The target is ribonuclease HII from Helicobacter pylori.

Target sequence: MILGIDEAGRGCLAGSLFVAGVACSEKTALEFLEMGLKDSKKLSPKKRFFLEDKIKTHGEMKFWVVKKSANEIDNLGLGACLKLAIQEILENGRSLANKIKIDGNTAFGLNKRYPNIQTIIKGDEKIAQIAMASVLAKAFKDREMRQLHALFKEYGWDKNCG

Starting antibody Fv, numbered sequentially along each chain: VH: EVQLVQSGAEVKKPGSSVKVSCKASGYTFTKYEMHWVRQAPGQGLEWIGEIFPEFDYTKYNQKFKDRATLTVDKSTSTAYMELSSLRSEDTAVYYCARTLTKTPYTAFGVWGQGTLVTVSS VL: DIQMTQSPSSVSASVGDRVTITCKASQSINYRLAWYQQKPGKSPKLLIYKANNLQSGVPSRFSDSGSGTDFTLTISSLQPEDFATYFCQQDYSSPYTFGGGTKVEIK

A model of the two together, with the target as the first chain:
């Protein structure tokens, strides 16, 4: 069992940060790669929805999505929000996995408390569980941006974090 | 009314292939998983594999991976199961089955009537 | 693969009897269990999905209990139309395996 973690909305000027974690076996990860799992940005919206639905309904799968609002980011800073969101996922999911893999180049110091953490640069291209987390985080971010666009049409916010 | 109507019974020789059809009606064919299951006479049920028509995604039970091929024809809303290199142990009723909902639940809410395939010399 | 073990293989009962059928998974499948009824010469019919969710049109005398590895299908008051073979199936992980079946015979 590997727990993969990734975020969406990190570079977005509007809306929330979403951080997702997905835990599954290597066998299940291979099945999703055969379904065409890849970097969430490279997926069509329909394929992303299909994969999100498969991830959420697969019997072995455990997942978490943590939201940090724009207000929280303004008050605490992006790094602190990322750390808190990842920590929440680890507190709920670390006992389910013997390996924890986080997209990027920093564990935000969490490796002191959770020694089985490995950071993977471009992890969403290399580790299937990170790619699944990417799909979930992006799907949640896109739904929020569609909602914000409906409220603030003249500003085009649904495309700012694509 | 949701229906799955399968092709008729077949008698085959060992080493040949069979292709069973399953015509779907009463729902949006491309939005539901289609599964294939077999049942040897007087025996239990065995899952063969699945296909998702929108993307032609397939997944097979490893037991059948080298011999089974699942396909669809979206224009006729028809699913197909082909089994090659037939042997006497492949004698069974073959069913197509659709998931209960559009979400990928493997619980099978709608079943075809079954197709008896007999493999004998 | 997840092995599903059903018991008993058959049971003979009278109309009005309470019948229980057990299904055991070789590993935890959480609540990812379905029950099917199959009458002679017919295709299977879904009774219960995701353990404890009764399919539309299925009589309330059918129920399920259990989670993890041990599950029970109960028919609270057996009716003549309940003569059939019953199968459990896990949908936790592929291959989606079935139990061996339980034949319910009515005198």
């Amino acid at each position: 069992m590997i727990l993969g973690i990734d975020e969406a909305g990190r570079g977005c000027l509007a809306g929330s940060l979403f951080v997702a974690g997905v835990a599954c076996s290597e066998k299940t990860a291979l099945e999703f790669l055969e379904m065409g799992l890849k970097d969430s940005k490279k997926l069509s919206p329909k394929k992303r929805f299909f994969l999100e639905d498969k991830i959420k309904t697969h019997g072995e799968m455990k997942f978490w999505v943590v939201k940090k609002s724009a207000n929280e980011i303004d008050n605490l800073g992006l790094g602190a929000c990322l750390k808190l969101a990842i920590q929440e996922i680890l507190e709920n999911g670390r006992s389910l996995a013997n390996k924890i893999k986080i997209d990027g180049n920093t564990a935000f110091g969490l490796n002191k408390r959770y020694p089985n953490i490995q950071t993977i640069i471009k992890g969403d291209e290399k580790i299937a569980q990170i790619a699944m987390a990417s799909v979930l985080a992006k799907a949640f971010k896109d739904r929020e941006m569609r909602q914000l666009h409906a409220l603030f049409k003249e500003y085009g916010w649904d495309k700012n974090c694509g | 009314e949701v229906q799955l109507v399968q092709s008729g019974a077949e008698v085959k020789k060992p080493g040949s292939s069979v292709k069973v059809s399953c015509k779907a009606s009463g729902y949006t064919f491309t939005k539901y998983e289609m599964h294939w299951v077999r049942q040897a006479p007087g025996q239990g049920l065995e899952w063969i594999g699945e296909i998702f028509p929108e993307f032609d995604y397939t997944k097979y039970n490893q037991k059948f991976k080298d011999r089974a091929t699942l396909t669809v024809d979206k224009s006729t809303s028809t699913a197909y199961m082909e089994l090659s290199s037939l042997r006497s142990e492949d004698t069974a009723v073959y069913y197509c089955a659709r998931t209960l909902t559009k979400t990928p639940y493997t619980a099978f809410g709608v079943w075809g009537q079954g197709t008896l395939v007999t493999v004998s010399s | 693969d997840i092995q599903m073990t059903q018991s008993p293989s058959s049971v003979s009962a009278s109309v009005g009897d309470r019948v229980t059928i057990t299904c055991k998974a070789s590993q935890s499948i959480n609540y990812r269990l379905a029950w099917y009824q199959q009458k002679p010469g017919k295709s299977p019919k879904l009774l219960i999905y995701k353990a404890n969710n009764l399919q539309s049109g299925v009589p309330s005398r059918f129920s399920d209990s259990g989670s993890g590895t041990d599950f029970t299908l109960t028919i609270s008051s057996l009716q003549p139309e309940d003569f059939a073979t019953y199968f459990c199936q896990q949908d936790y992980s592929s291959p989606y395996t079935f139990g061996g079946g339980t034949k319910v015979e009515i005198k």

Every structure and every effect on binding described here is computed, not measured.

## Step 1: heavy-chain E54Y / light-chain Y92N

Heavy-chain Glu54 only grazes target Lys46, while light-chain Tyr92 lies against target Gly59 and Glu60 and shares a backbone hydrogen bond with Gly59. With both substituted, the design scores far below the parent sequence, the best one so far, and is dropped. No reliable complex emerges, and this step alone cannot divide the blame.

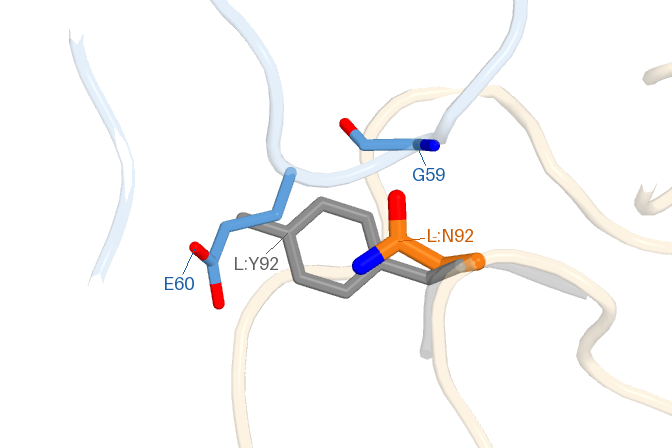
Light-chain Y92N is overlaid on the parent pose near target Gly59 and Glu60, with the old side chain gray, the new one orange and target residues blue. In every panel, a dashed line is a polar contact in that particular model; the text goes by what most predictions agree on, which may be fewer bonds.

## Step 2: heavy-chain Y57D

Tyr57, in CDR-H2, rests against target Met35. Aspartate here is predicted to weaken binding severely, so tyrosine stays. The variant cannot be placed with confidence; a short, charged side chain is probably a poor replacement for a ring beside methionine.

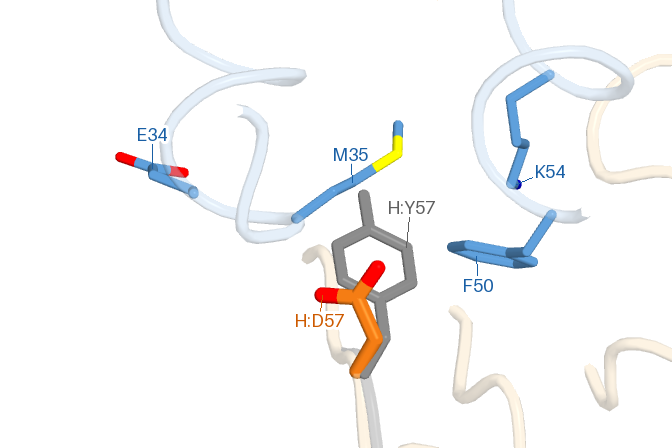
Heavy-chain Y57D is overlaid on the parent pose near target Glu34, Met35, Phe50 and Lys54.

## Step 3: heavy-chain E50R / light-chain Y92D

Heavy-chain Glu50 forms a salt bridge with target Lys54, and light-chain Tyr92 covers the target's Gly59–Glu60 loop. The modelled interaction gets much weaker, and neither substitution is kept. There is no dependable pose to inspect, but both could bring like charges together: arginine near target Lys54, aspartate near target Glu60.

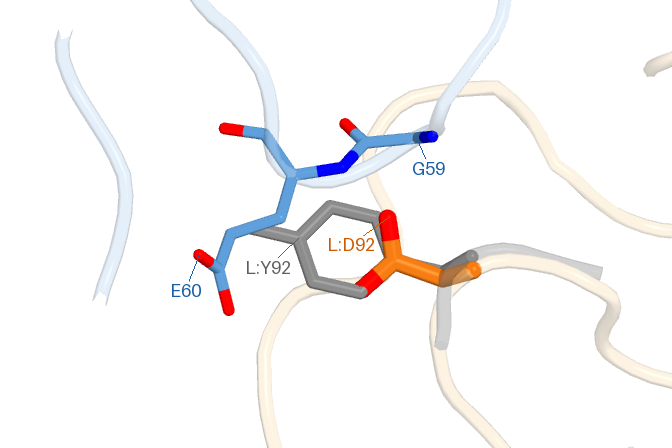
Light-chain Y92D is superimposed on the parent pose beside target Gly59 and Glu60.

## Step 4: light-chain Y92N

Now Tyr92, the CDR-L3 partner of target Gly59 and Glu60, changes alone. The substitution is predicted to be highly damaging and is discarded. The binding mode becomes uncertain, so Y92N would suffice to explain step 1. Asparagine could still make the backbone hydrogen bond, which suggests that the ring matters, perhaps by lying flat over the exposed glycine.

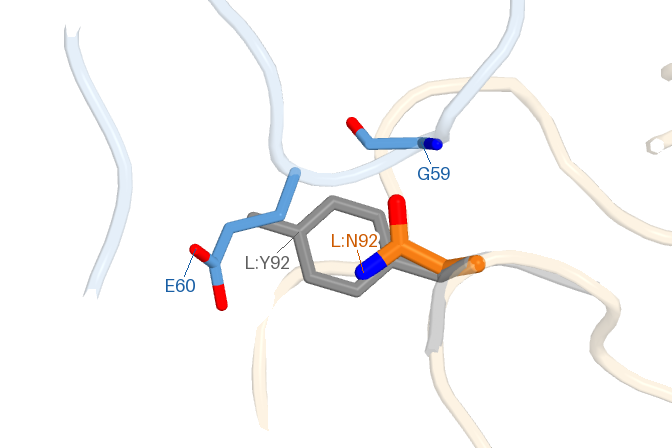
Light-chain Y92N is laid onto the parent pose next to target Gly59 and Glu60.

## Step 5: heavy-chain E33L / light-chain N30T

Heavy-chain Glu33, in CDR-H1, makes a salt bridge with target Lys54; light-chain Asn30 merely brushes target Gly59 and Lys62. The pair scores above the parent sequence and is carried forward.

Heavy-chain Leu33 now leans on target Phe50, while light-chain Thr30 has no persistent partner. Heavy-chain Glu54 gains packing and a salt bridge with target Lys46, light-chain Ser93 meets target His58, and heavy-chain Pro104 loses its packing against target Thr57. Hydrophobic contact with the phenylalanine plausibly outweighs a salt bridge to a lysine that heavy-chain Glu50 already serves, though neither substitution is tested alone.

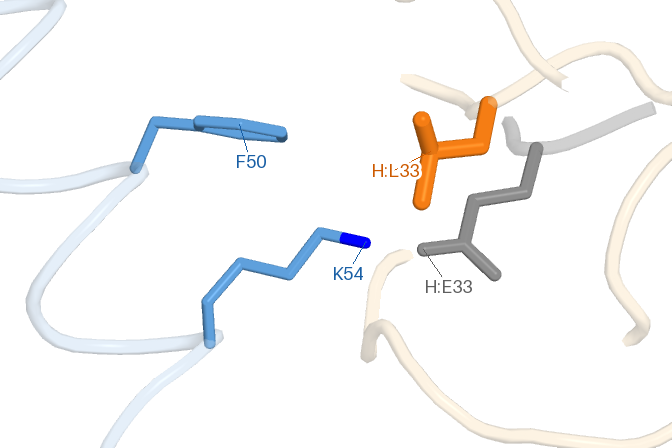
Heavy-chain E33L is shown with target Phe50 and Lys54.

## Step 6: heavy-chain L33D / light-chain S94R

Heavy-chain Leu33 contacts target Phe50, and light-chain Ser94 now only just reaches target Glu31. Together these substitutions are predicted to weaken binding greatly, and the parent sequence stands. No convincing complex forms. A carboxylate against the phenylalanine may be costly, or arginine may be too bulky despite the nearby acid.

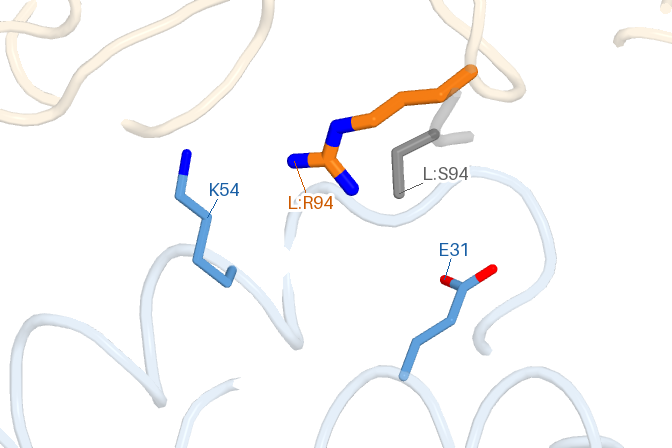
Light-chain S94R is shown with target Glu31 and Lys54.

## Step 7: light-chain Y31N

Tyr31, in CDR-L1, makes no lasting contact with the target. With asparagine the modelled interaction gets stronger, and Y31N joins the parent sequence. Asn31 has no steady partner either, and heavy-chain Phe55 loses contact with target Lys46, so the contacts do not explain the gain.

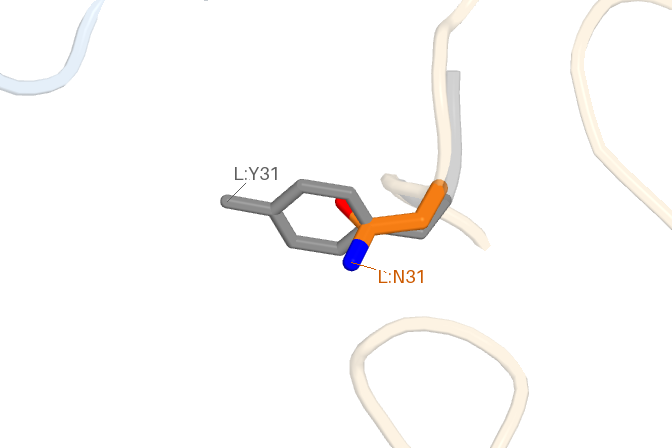
Light-chain Y31N is shown with no target residue near enough to draw.

## Step 8: heavy-chain P104T / light-chain S94N

Heavy-chain Pro104, in CDR-H3, sits against target Asp53 and Lys54, and its backbone hydrogen-bonds to target Thr57. Light-chain Ser94 hydrogen-bonds to target Glu31 in this parent sequence. The variant scores far below it and is set aside.

Yet heavy-chain Thr104 touches target Phe50, Asp53 and Lys54 and hydrogen-bonds to Asp53 and Thr57, while light-chain Arg32 gains packing against target Gly59. Light-chain Asn94 touches Glu31 without the hydrogen bond, and heavy-chain Tyr57 loses its bond to target Lys54. Those losses, or the loss of proline's rigidity, may outweigh the added contacts.

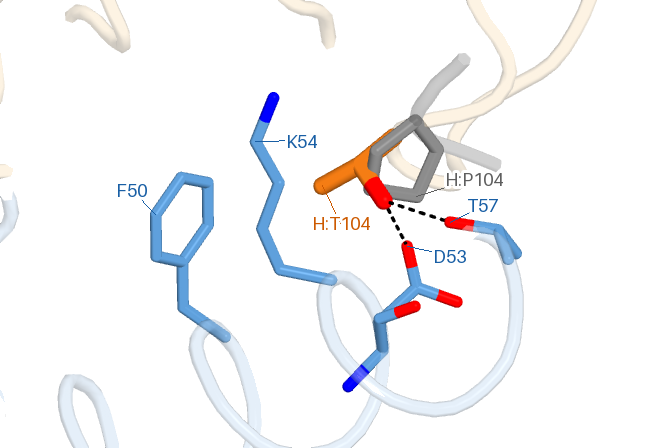
Heavy-chain P104T is shown among target Phe50, Asp53, Lys54 and Thr57.

## Step 9: heavy-chain E50L/F55L

In CDR-H2, Glu50 pairs with target Lys54, and Phe55 lies against target Lys47 and Phe50. The double substitution is predicted to be very damaging and is not retained. The antibody finds no well-defined position. Losing the salt bridge is a reasonable suspect, consistent with step 3, but neither step isolates it.

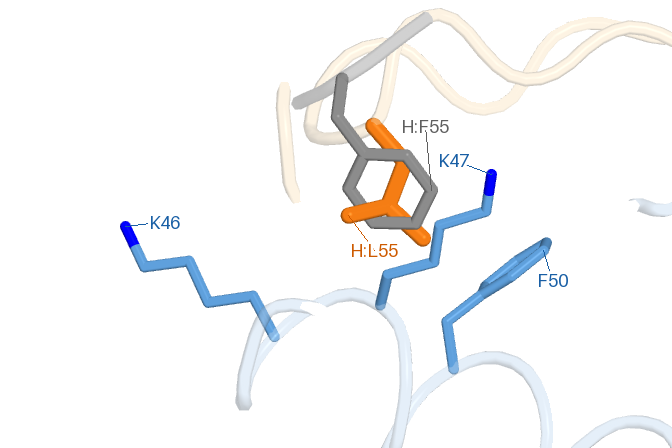
Heavy-chain F55L is overlaid on the parent pose near target Lys46, Lys47 and Phe50.

## Step 10: light-chain Y92L

Leucine puts an aliphatic side chain where Tyr92 meets target Gly59 and Glu60. The modelled interaction gets far weaker, so tyrosine remains. No trustworthy pose results. Since leucine fares as asparagine does, hydrophobicity alone seems insufficient, and the broad, flat shape of tyrosine is probably what suits this loop.

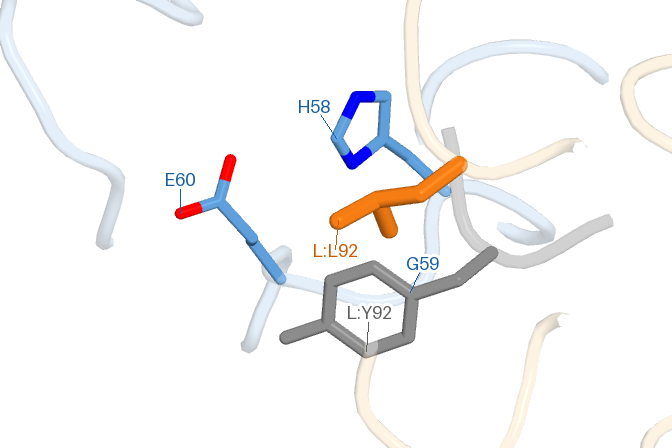
Light-chain Y92L is shown with target His58, Gly59 and Glu60.

## Step 11: heavy-chain T103S

Thr103, in CDR-H3, nestles against target Thr57. Serine scores far below the parent sequence and is rejected. It hardly reaches Thr57, and light-chain Ser93 loses contact with target His58. The penalty is large for one methyl group, which may both fill space and help, through beta-branching, to hold the loop's shape.

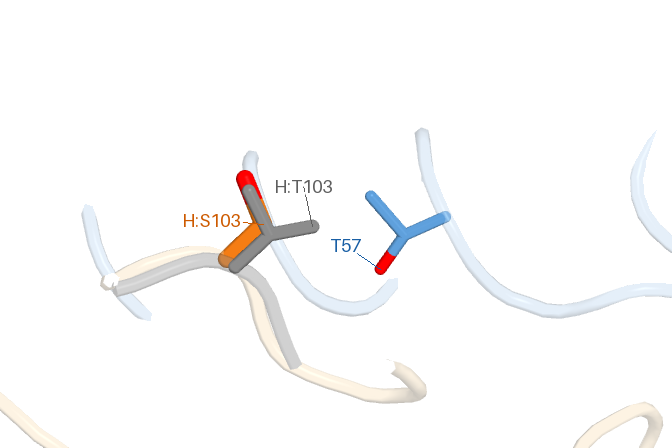
Heavy-chain T103S is shown beside target Thr57.

## Step 12: heavy-chain E54W

Glu54 lies along target Lys46 and forms a salt bridge with it. Tryptophan is predicted to be tolerated, scoring about level, and the parent sequence is unchanged. Trp54 still touches the lysine, and heavy-chain Phe55 regains contact with it. Packing may compensate for the salt bridge, or that bridge may contribute little.

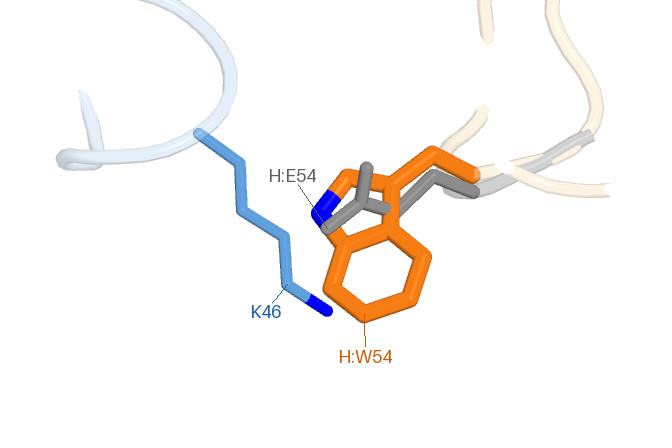
Heavy-chain E54W is shown beside target Lys46.

## Step 13: heavy-chain F55V

Phe55 contacts target Lys47 and Phe50. Valine is predicted to strengthen binding and enters the parent sequence. It keeps both partners and adds target Lys46. The backbone of heavy-chain Asp56 gains a hydrogen bond to target Lys47, and heavy-chain Tyr105 gains one to target Lys54, although heavy-chain Thr103 no longer packs against target Thr57. The smaller side chain may let CDR-H2 settle closer to the helix.

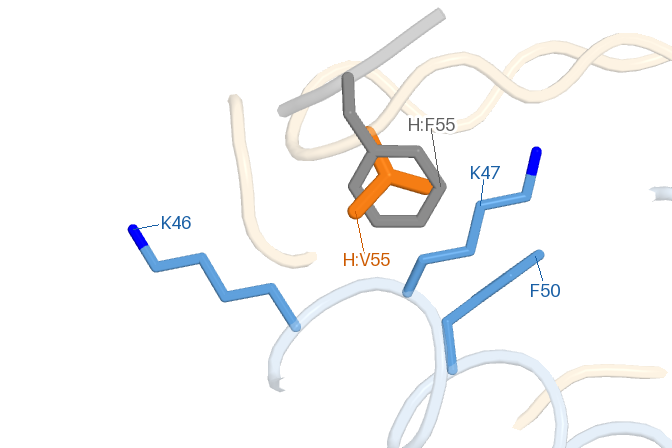
Heavy-chain F55V is shown with target Lys46, Lys47 and Phe50.

## Step 14: light-chain S93I

Ser93, in CDR-L3, touches target His58. Isoleucine scores below the parent sequence, so serine is kept. Ile93 retains His58 and also reaches target Glu60, so lost contact is not the explanation. A bulky nonpolar group may be unwelcome beside that carboxylate.

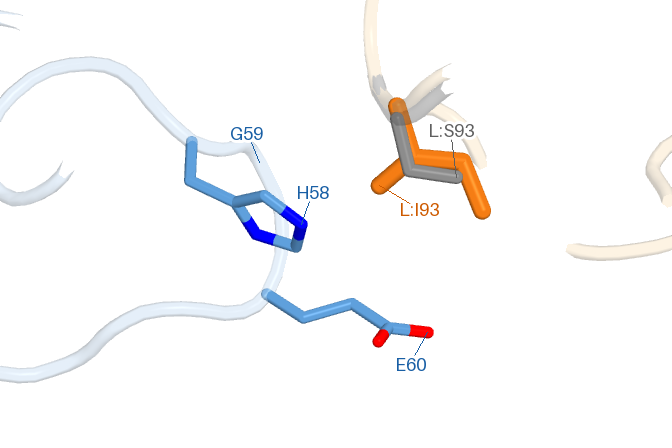
Light-chain S93I is shown with target His58, Gly59 and Glu60.

## The resulting design

The best design of the series carries heavy-chain E33L/F55V and light-chain N30T/Y31N. It scores far above the start, with a confidently predicted interface.

Final sequence: VH: EVQLVQSGAEVKKPGSSVKVSCKASGYTFTKYLMHWVRQAPGQGLEWIGEIFPEVDYTKYNQKFKDRATLTVDKSTSTAYMELSSLRSEDTAVYYCARTLTKTPYTAFGVWGQGTLVTVSS VL: DIQMTQSPSSVSASVGDRVTITCKASQSITNRLAWYQQKPGKSPKLLIYKANNLQSGVPSRFSDSGSGTDFTLTISSLQPEDFATYFCQQDYSSPYTFGGGTKVEIK

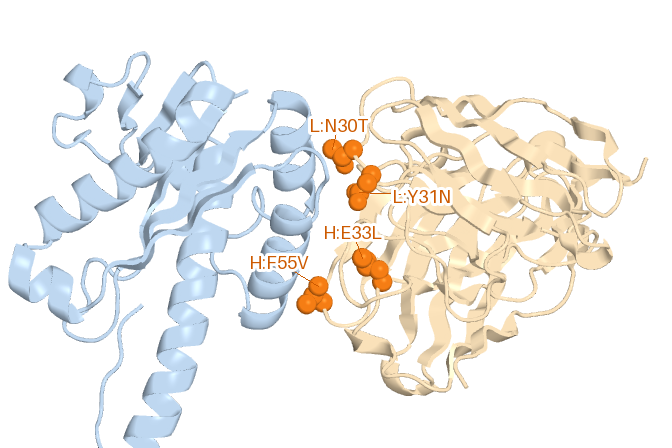
The whole final complex is shown with the target pale blue, the antibody pale orange and the side chains that differ from the start as orange spheres.

## What the predictions favor

On the target helix bearing Lys46, Lys47, Phe50 and Lys54, the predictions favor a hydrophobic surround for Phe50, supplied by heavy-chain Leu33, Phe52, Val55 and Tyr57. Compact valine is preferred to phenylalanine at heavy-chain 55, and the ring at 57 also covers target Met35. Target Lys54 is met by an acid, heavy-chain Glu50, and by hydrogen bonds from heavy-chain Tyr57 and Tyr105. Heavy-chain 54 is more permissive, accepting glutamate or tryptophan.

Around target Thr57 and the following loop, they favor threonine at heavy-chain 103, perhaps for loop shape, and probably proline at 104. The light chain does best with tyrosine at 92 over target Gly59 and Glu60 and a small serine at 93 against target His58, while its Arg32 hydrogen-bonds to the target backbone at Thr57. Asparagine is preferred to tyrosine at light-chain 31, for no visible reason.

The changes to avoid are aspartate at heavy-chain 57, serine at heavy-chain 103, loss of the ring at light-chain 92 and hydrophobic bulk at light-chain 93. On the weaker evidence of paired substitutions, it also looks risky to remove the acid at heavy-chain 50, put aspartate at heavy-chain 33 or enlarge light-chain Ser94.